Antibody Fv design against the PABC domain of human polyadenylate-binding protein 3

Target, the PABC domain: QETLTASRLASAPPQKQKQMLGERLFPLIQAMHPTLAGKITGMLLEIDNSELLYMLESPESLRSKVDEAVAVLQAHQA

Starting Fv, numbered sequentially along each chain: VH: QVQLVQSGAEVKKPGASVKVSCKASGYTLTSKVMHWVRQAPGQGLEWMGYINLDTGETKYNEKFKGKATMTSDTSASTAYMELSSLRSDDTAVYYCARAGTPFQDALAYWGQGTTVTVSS VL: DIVMTQSPSTLSASVGDRVTITCKASQSVLKFLAWYQQKPGKAPKLLISDATKLQSGVPSRFSGSGSGTEFTLTISSLQPDDFATYFCQQNLDYPWTFGQGTKLEIK

Computed backbone of the complex, before any changes:
């Protein structure tokens, strides 16, 4: 799958930009959390696009944000 | 362009069963899950459950366990829902619906609905 | 089950009015709330996902707000095409549940 660049992302309409980012984030997050991947991805898409682009290239940054989202979801299951 | 086309209206007697179909056509969605939603006459919407069209995995609203059985034919891009032991209060419009992506669960695509009428 | 309660159940309004429909969840659903429009004899149409995200092709006069337990659908200037029934739906926890609906009628 081709690397998503800031230039390519910016050329798309704003509402499509989050979809493009989500399509690349989802399989990475699914590898970490198969069952929660959809919800986690949706939560992470609230993050600024520039930071999301960085997370796509930084496994440690992505994992950190994923762990935060999981904690929020788990807190609601009580 | 995604379309969900459901089978036609059915009139049944109490005690019978009915099988509603929902065929997906057009572009393939990345979401693989088909949901079923019912609407009794003059009433709101009730989520009945889902089936994953690729794996066959199902999840039912407990209210409809034993009443509804969801199956699929992946090669035909078709989901089915069978309602058994029909009663008059099963009279409703039954919709199939899908999300557009696996990371957003809102139901962006809906079939036209299948009216099932149960009367003696 | 998470109970979704809409208010009002029926709303009479005129073209050009600003209208607000409220949806209250019995427990937090975070942002996992959708709004649908339904006209008689038709399938529901998705308007808003994730509380605030406008679907492609939906007029910008529709907006959603809220998180947690309280959510609002706003139509900034009501048009003739907007007279319909509106449903909220939470999709955080199974079973997914809908509000009872708000019927928006011509005054």
């Amino acid at each position: 799958q081709e690397t998503l660049t800031a230039s390519r992302l910016a050329s798309a309409p704003p509402q499509k930009q989050k979809q493009m980012l989500g399509e690349r984030l989802f399989p990475l997050i699914q590898a970490m959390h198969p069952t929660l991947a959809g919800k986690i991805t949706g939560m992470l898409l609230e993050i600024d696009n520039s930071e999301l682009l960085y997370m796509l290239e930084s496994p440690e940054s992505l994992r950190s944000k994923v762990d935060e989202a999981v904690a929020v979801l788990q807190a609601h299951q009580a | 362009q995604v379309q969900l086309v459901q089978s036609g209206a059915e009139v049944k007697k109490p005690g019978a069963s009915v099988k509603v179909s929902c065929k997906a056509s057009g572009y393939t969605l990345t979401s693989k899950v088909m949901h079923w939603v019912r609407q009794a006459p003059g009433q709101g919407l009730e989520w009945m459950g889902y089936i994953n069209l690729d794996t066959g995995e199902t999840k039912y609203n407990e209210k409809f366990k034993g009443k509804a059985t969801m199956t699929s034919d992946t090669s035909a891009s078709t989901a089915y829902m069978e309602l058994s032991s029909l009663r008059s209060d099963d009279t409703a419009v039954y919709y199939c619906a899908r999300a557009g992506t696996p990371f957003q669960d809102a139901l962006a695509y809906w079939g036209q609905g299948t009216t099932v009428t149960v009367s003696s | 089950d998470i109970v979704m309660t809409q208010s009002p159940s029926t709303l009479s309004a005129s073209v050009g009015d600003r209208v607000t429909i409220t949806c209250k969840a019995s427990q937090s659903v975070l942002k996992f709330l959708a709004w649908y429009q339904q006209k008689p004899g038709k399938a529901p149409k998705l308007l808003i996902s994730d509380a605030t995200k406008l679907q492609s092709g939906v007029p910008s006069r529709f907006s959603g707000s809220g998180s947690g337990t309280e959510f609002t659908l706003t139509i900034s200037s009501l048009q003739p095409d907007d007279f319909a029934t509106y449903f909220c739906q939470q999709n955080l926890d199974y079973p997914w549940t809908f509000g009872q609906g708000t019927k928006l009628e011509i005054k």

All structures and outcomes here were computed rather than measured, each effect coming from a comparison of predicted interfaces.

Step 1 made the light-chain S56H mutant; predicted binding was probably diminished. Ser56, in CDR-L2, had only grazed target Gln15, and the histidine held no lasting contact. Elsewhere, light-chain Gln27 gained a hydrogen bond to the backbone of target His76, and light-chain Asp93 settled against target Gln77. These changes did not explain a decline. The starting design was retained.

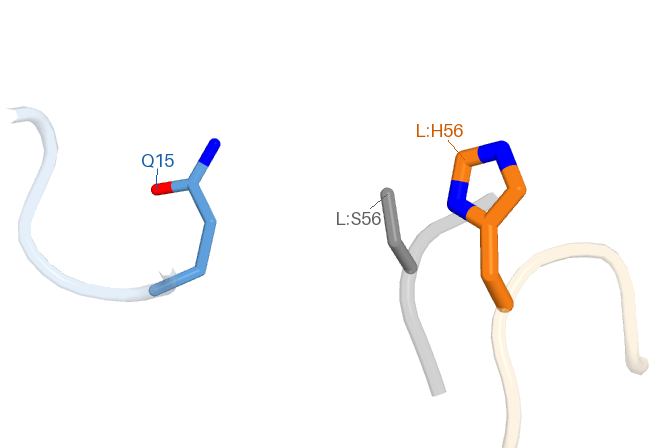
Light-chain S56H near target Gln15, with the old side chain gray, the new one orange and the target blue. Each close-up shows one of several predicted models, with close polar atoms joined by dashes; a bond that most other predictions lack is treated as absent in the text.

In step 2, heavy-chain Q104N came out a winner for predicted binding. The swap shortened a CDR-H3 side chain by one methylene while keeping its amide. Neither residue made a stable contact with the target, so an effect on the shape of the loop was only a possible explanation. Asn104 was carried forward.

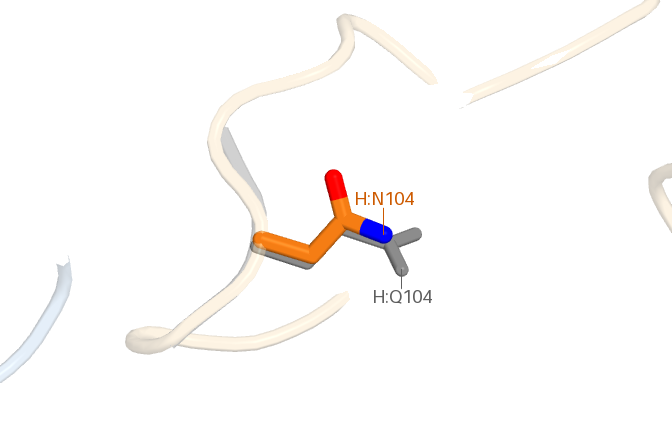
Heavy-chain Q104N, with no target residue near enough to draw.

Step 3 checked light-chain F32W in silico, and it looked like a large downgrade. Phe32, in CDR-L1, had rested against target Lys39 and Met43. Tryptophan kept both and also reached target Leu73. However, heavy-chain Phe103 lost its packing with target Phe26, light-chain Leu30 left target Val72, and light-chain Asn91 lost its hydrogen bond to target Lys39. The larger ring may have fitted only by displacing its neighbours. Phe32 stayed.

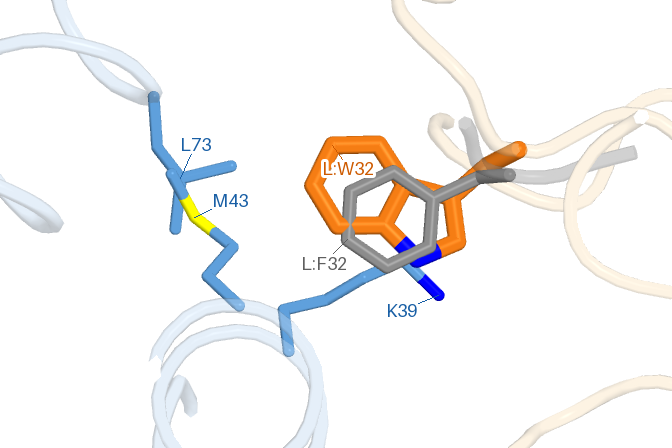
Light-chain F32W with target Lys39, Met43 and Leu73.

In step 4, the effect of heavy-chain N104S on modelled binding, judged against the best design so far, was a large reduction. Serine, like asparagine, had no persistent target partner. New packing appeared between heavy-chain Leu29 and target Gln19, light-chain Lys31 and target Glu46, and light-chain Leu92 and target Lys39, while the hydrogen bond from light-chain Asn91 to that lysine disappeared. Since both the longer glutamine and the smaller serine fared worse, asparagine may have had the size and geometry to support CDR-H3, and it was kept.

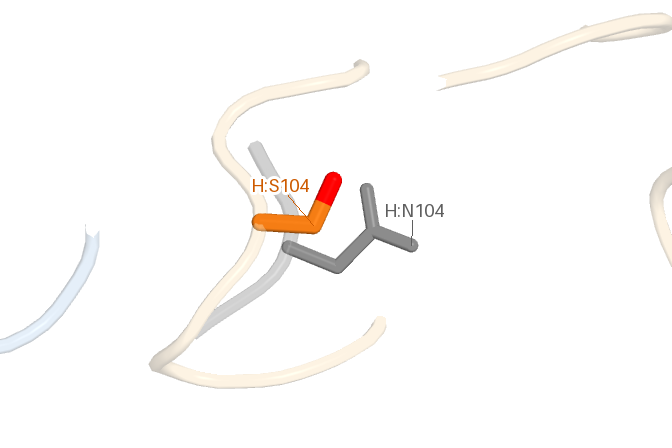
Heavy-chain N104S, with no target residue within drawing distance.

Binding-wise, the heavy-chain F103N variant of step 5 was predicted to be severely impaired. Phe103, in CDR-H3, had lain among the target's helices against Gln19, Gly22, Glu23, Phe26, Gly38, Thr41 and Leu45. With asparagine there, the Fv could not be placed reliably on the target. The target's glycines, lacking side chains, probably left a hollow that an aromatic ring could fill and a small polar amide could not. The swap was dropped.

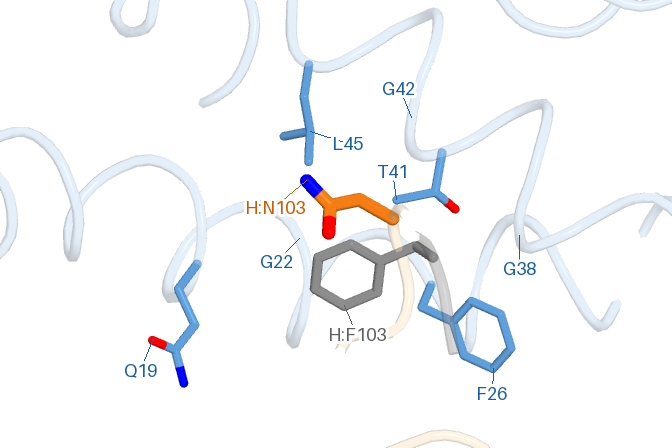
Heavy-chain F103N among target Gln19, Gly22, Phe26, Gly38, Thr41 and Leu45.

Step 6 made the heavy-chain G100Q+A106G mutant; computed binding was enhanced. Both positions lay in CDR-H3. Gly100 had held no contact and Gln100 just brushed target Gln19, while position 106 had no steady partner before or after. Heavy-chain Thr30 now packed against and hydrogen-bonded to target Glu23, and heavy-chain Thr101 met target Gln19, although the backbone of light-chain Leu92 lost a hydrogen bond to target Gln77. Removing one glycine and adding another may have changed where the loop could bend. Neither swap could be credited alone, and both were carried forward.

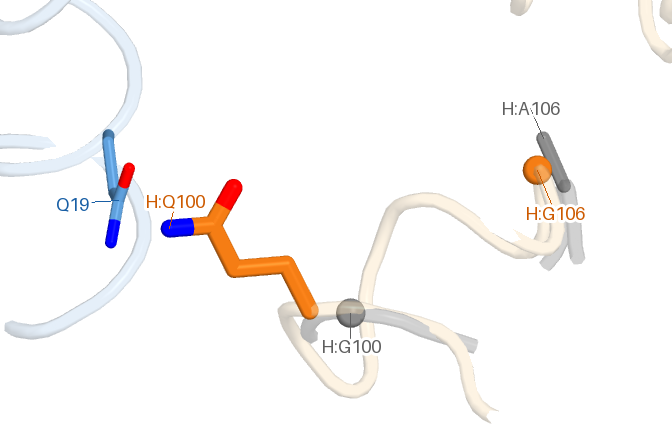
Heavy-chain G100Q+A106G with target Gln19.

In step 7, heavy-chain Q100Y + light-chain K31R was a loser for predicted binding. Tyr100 packed against target Gln19 and hydrogen-bonded to it. In CDR-L1, Arg31 kept the lysine's hydrogen bond to the backbone of target Gly42 and its packing and salt bridge with target Glu46, and added packing against Gly42. Light-chain Leu92 regained its bond to target Gln77, but heavy-chain Thr30 and Thr101 let go of target Glu23 and Gln19. This step alone could not separate the two swaps, and neither was kept.

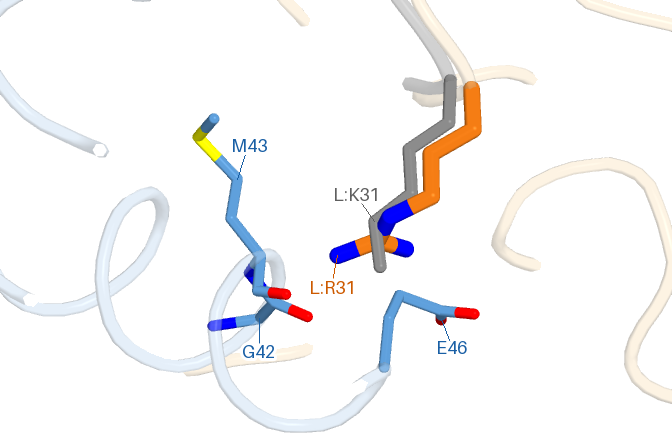
Light-chain K31R with target Gly42, Met43 and Glu46.

Step 8 checked light-chain D93V in silico; it looked like a major downgrade. Asp93, in CDR-L3, had been hydrogen-bonded to target Gln77, and the valine variant gave no trustworthy arrangement of the complex. Valine's side chain cannot make that bond, and its branching close to the backbone may also have strained the loop. Asp93 stayed.

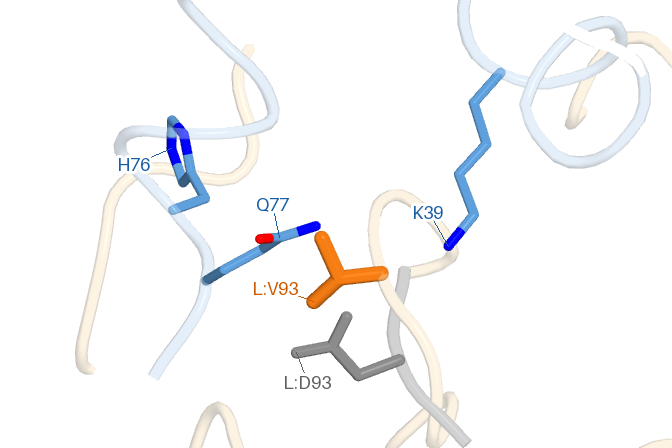
Light-chain D93V with target Lys39, His76 and Gln77.

In step 9, the effect of heavy-chain F103N on predicted binding, now judged against the design carrying G100Q+A106G, was again a large reduction. The ring had occupied the same site between target Gly22, Phe26, Gly38 and Leu45, and without it the complex again could not be modelled with confidence. The altered loop apparently still depended on Phe103, which was retained.

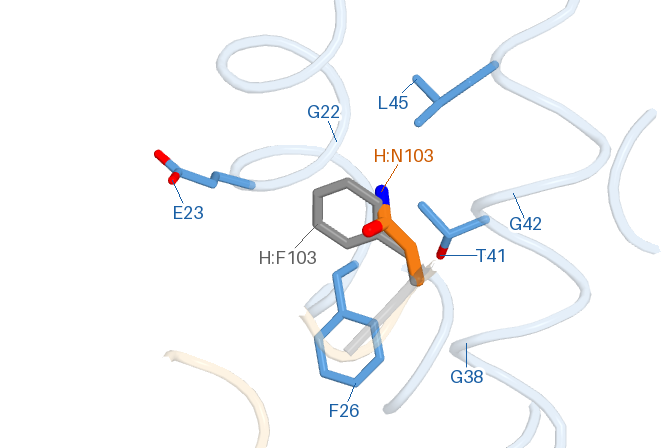
Heavy-chain F103N among target Gly22, Glu23, Phe26, Gly38, Thr41 and Leu45.

Binding-wise, the light-chain S56T variant of step 10 was essentially unchanged in the prediction. Ser56 had no lasting contact in this design, whereas threonine formed a hydrogen bond to target Gln15. A bond at the rim of an interface competes with water, which may be why it added so little. The swap was not adopted.

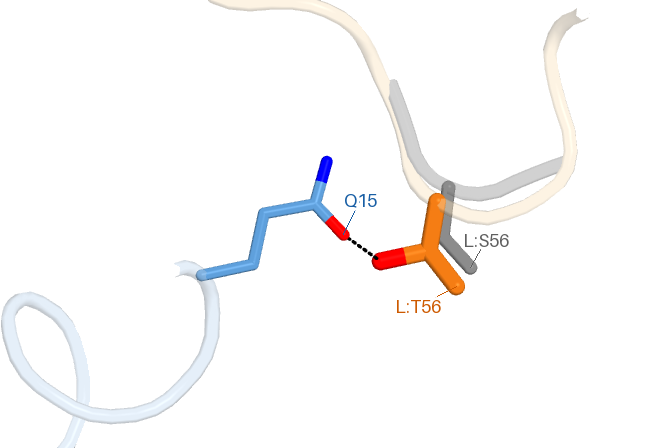
Light-chain S56T with target Gln15.

Step 11 made the single heavy-chain Q100Y mutant; modelled binding was roughly preserved. Tyrosine replaced the glutamine's faint touch on target Gln19 with packing and a hydrogen bond. Heavy-chain Thr30 and Thr101 again lost target Glu23 and Gln19, and light-chain Asp50 came close to the similarly charged target Glu46, so gains and losses plausibly cancelled. By comparison, the decline in step 7 pointed to light-chain K31R, at least in the company of Tyr100. Gln100 stayed.

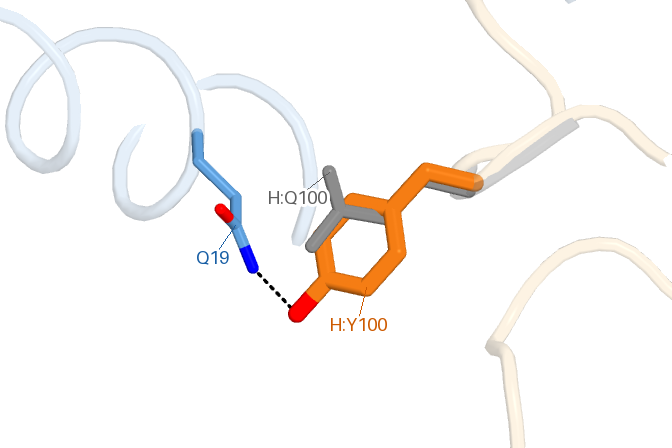
Heavy-chain Q100Y with target Gln19.

In step 12, light-chain Q55K lost by a wide margin in predicted binding. Gln55, in CDR-L2, had made no stable contact, and the lysine only skimmed target Gln15. Heavy-chain Gln100 gained a hydrogen bond to target Gln19 and heavy-chain Asn104 met target Lys39. Against that, heavy-chain Thr30 lost target Glu23, heavy-chain Phe103 lost target Gln19, and light-chain Asp50 approached the negative charge of target Glu46. The long, positive side chain seemed to have shifted the way the Fv sat, and it was discarded.

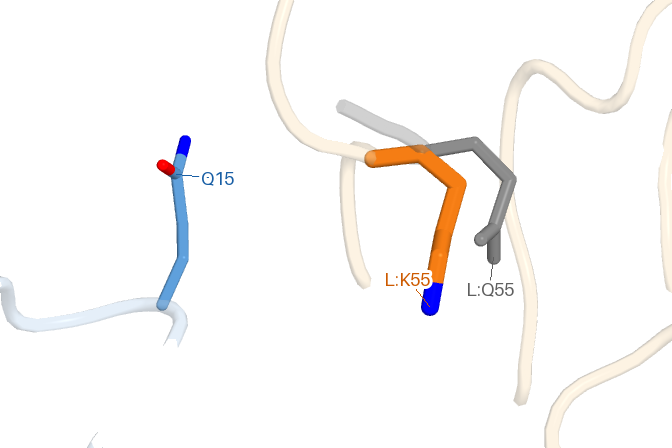
Light-chain Q55K with target Gln15.

Step 13 checked light-chain K31L in silico, and it looked like a slight downgrade. Leucine lay against target Met43 and Glu46 but gave up the lysine's salt bridge to Glu46 and its hydrogen bond to the Gly42 backbone. Heavy-chain Thr30 lost target Glu23, and heavy-chain Phe103 lost target Gln19. New contacts may have softened the cost: light-chain Ser28 and Leu92 engaged target His76, and light-chain Lys53 leaned on target Lys18. Lys31 stayed.

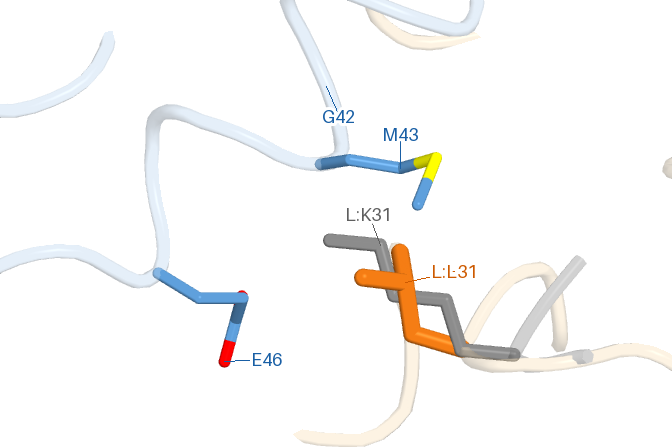
Light-chain K31L with target Gly42, Met43 and Glu46.

In step 14, the effect of heavy-chain F103Y + light-chain K31F on computed binding, against the best design so far, was a reduction. Tyr103 kept most of the ring's contacts and hydrogen-bonded to the backbone of target Gln19, but no longer packed against Gln19 or Glu23. Phe31, like the leucine, touched target Met43 and Glu46 without the lysine's polar bonds. Heavy-chain Thr30 and Thr101 also lost their partners. Either a hydroxyl crowding the hollow or the missing charge could have been responsible, and neither swap was kept.

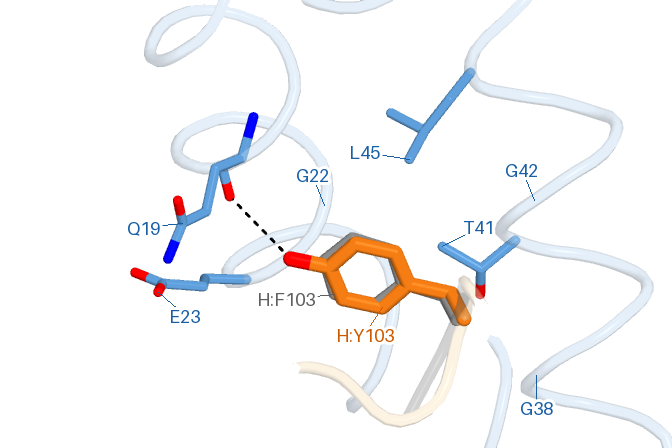
Heavy-chain F103Y among target Gln19, Gly22, Glu23, Gly38, Thr41 and Leu45.

Binding-wise, the light-chain Q55A variant of step 15 was predicted to be improved. Neither glutamine nor alanine held on to the target, so the contacts did not explain the gain. Taken with the lysine result, it suggested that a small, uncharged side chain suited this part of CDR-L2. Ala55 was carried forward.

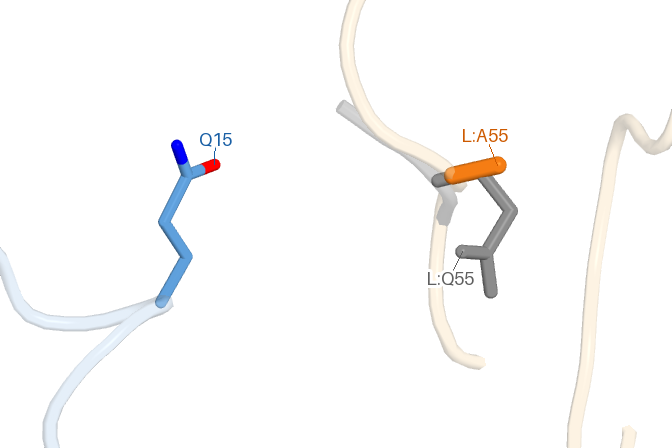
Light-chain Q55A with target Gln15.

In step 16, heavy-chain T30H was a narrow loser for modelled binding. In CDR-H1, histidine reproduced the threonine's packing and hydrogen bond with target Glu23. Across the interface, target His76 gained a hydrogen bond from the backbone of light-chain Ser28 but lost its packing with light-chain Leu30. The bulkier ring may have tilted the Fv a little without adding anything locally. Thr30 stayed.

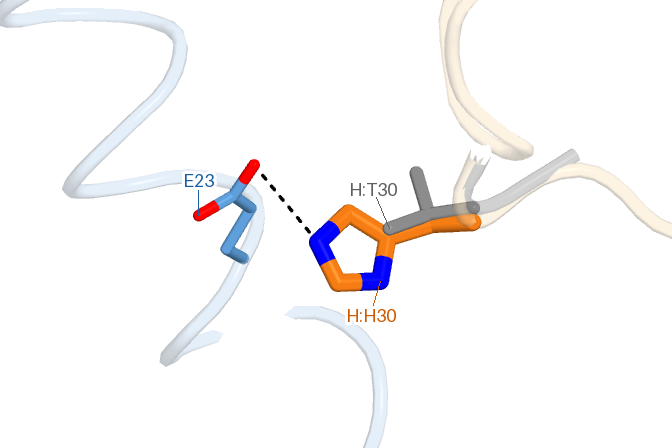
Heavy-chain T30H with target Glu23.

The best design overall carried heavy-chain G100Q+Q104N+A106G and light-chain Q55A. It was predicted to bind far better than the starting Fv, and its interface was modelled with confidence.

Final Fv: VH: QVQLVQSGAEVKKPGASVKVSCKASGYTLTSKVMHWVRQAPGQGLEWMGYINLDTGETKYNEKFKGKATMTSDTSASTAYMELSSLRSDDTAVYYCARAQTPFNDGLAYWGQGTTVTVSS VL: DIVMTQSPSTLSASVGDRVTITCKASQSVLKFLAWYQQKPGKAPKLLISDATKLASGVPSRFSGSGSGTEFTLTISSLQPDDFATYFCQQNLDYPWTFGQGTKLEIK

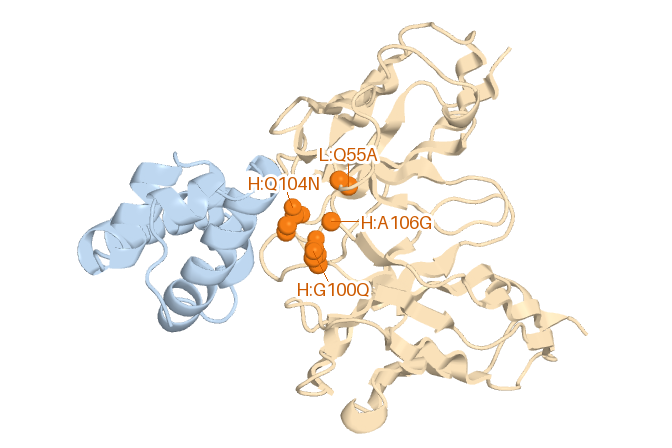
The whole final complex, with the target pale blue, the Fv pale orange and the side chains that differ from the start as orange spheres.

For this target, the predictions favored an interface built around phenylalanine at heavy-chain 103, set among target Gly22, Phe26, Gly38, Thr41 and Leu45. Beside it, heavy-chain Pro102 covered target Phe26, heavy-chain Thr101 met target Gln19, and heavy-chain Thr30 gave target Glu23 a compact hydrogen-bonding partner. On the light chain they favored Lys31, whose positive tip served target Glu46 and the Gly42 backbone, and Phe32 against target Lys39 and Met43. Hydrophobic light-chain Leu30 lay on target Val72 and His76, and polar light-chain Ser28 hydrogen-bonded to that histidine.

The predicted gains came from positions with little or no direct contact: asparagine at heavy-chain 104, heavy-chain Gln100 together with Gly106, and alanine at light-chain 55. The predictions argued most strongly against asparagine at heavy-chain 103, serine at heavy-chain 104, tryptophan at light-chain 32, lysine at light-chain 55 and valine in place of light-chain Asp93. They favored keeping the aromatic and charged anchors intact and adjusting the loops around them, while avoiding new contacts that came at the expense of existing ones.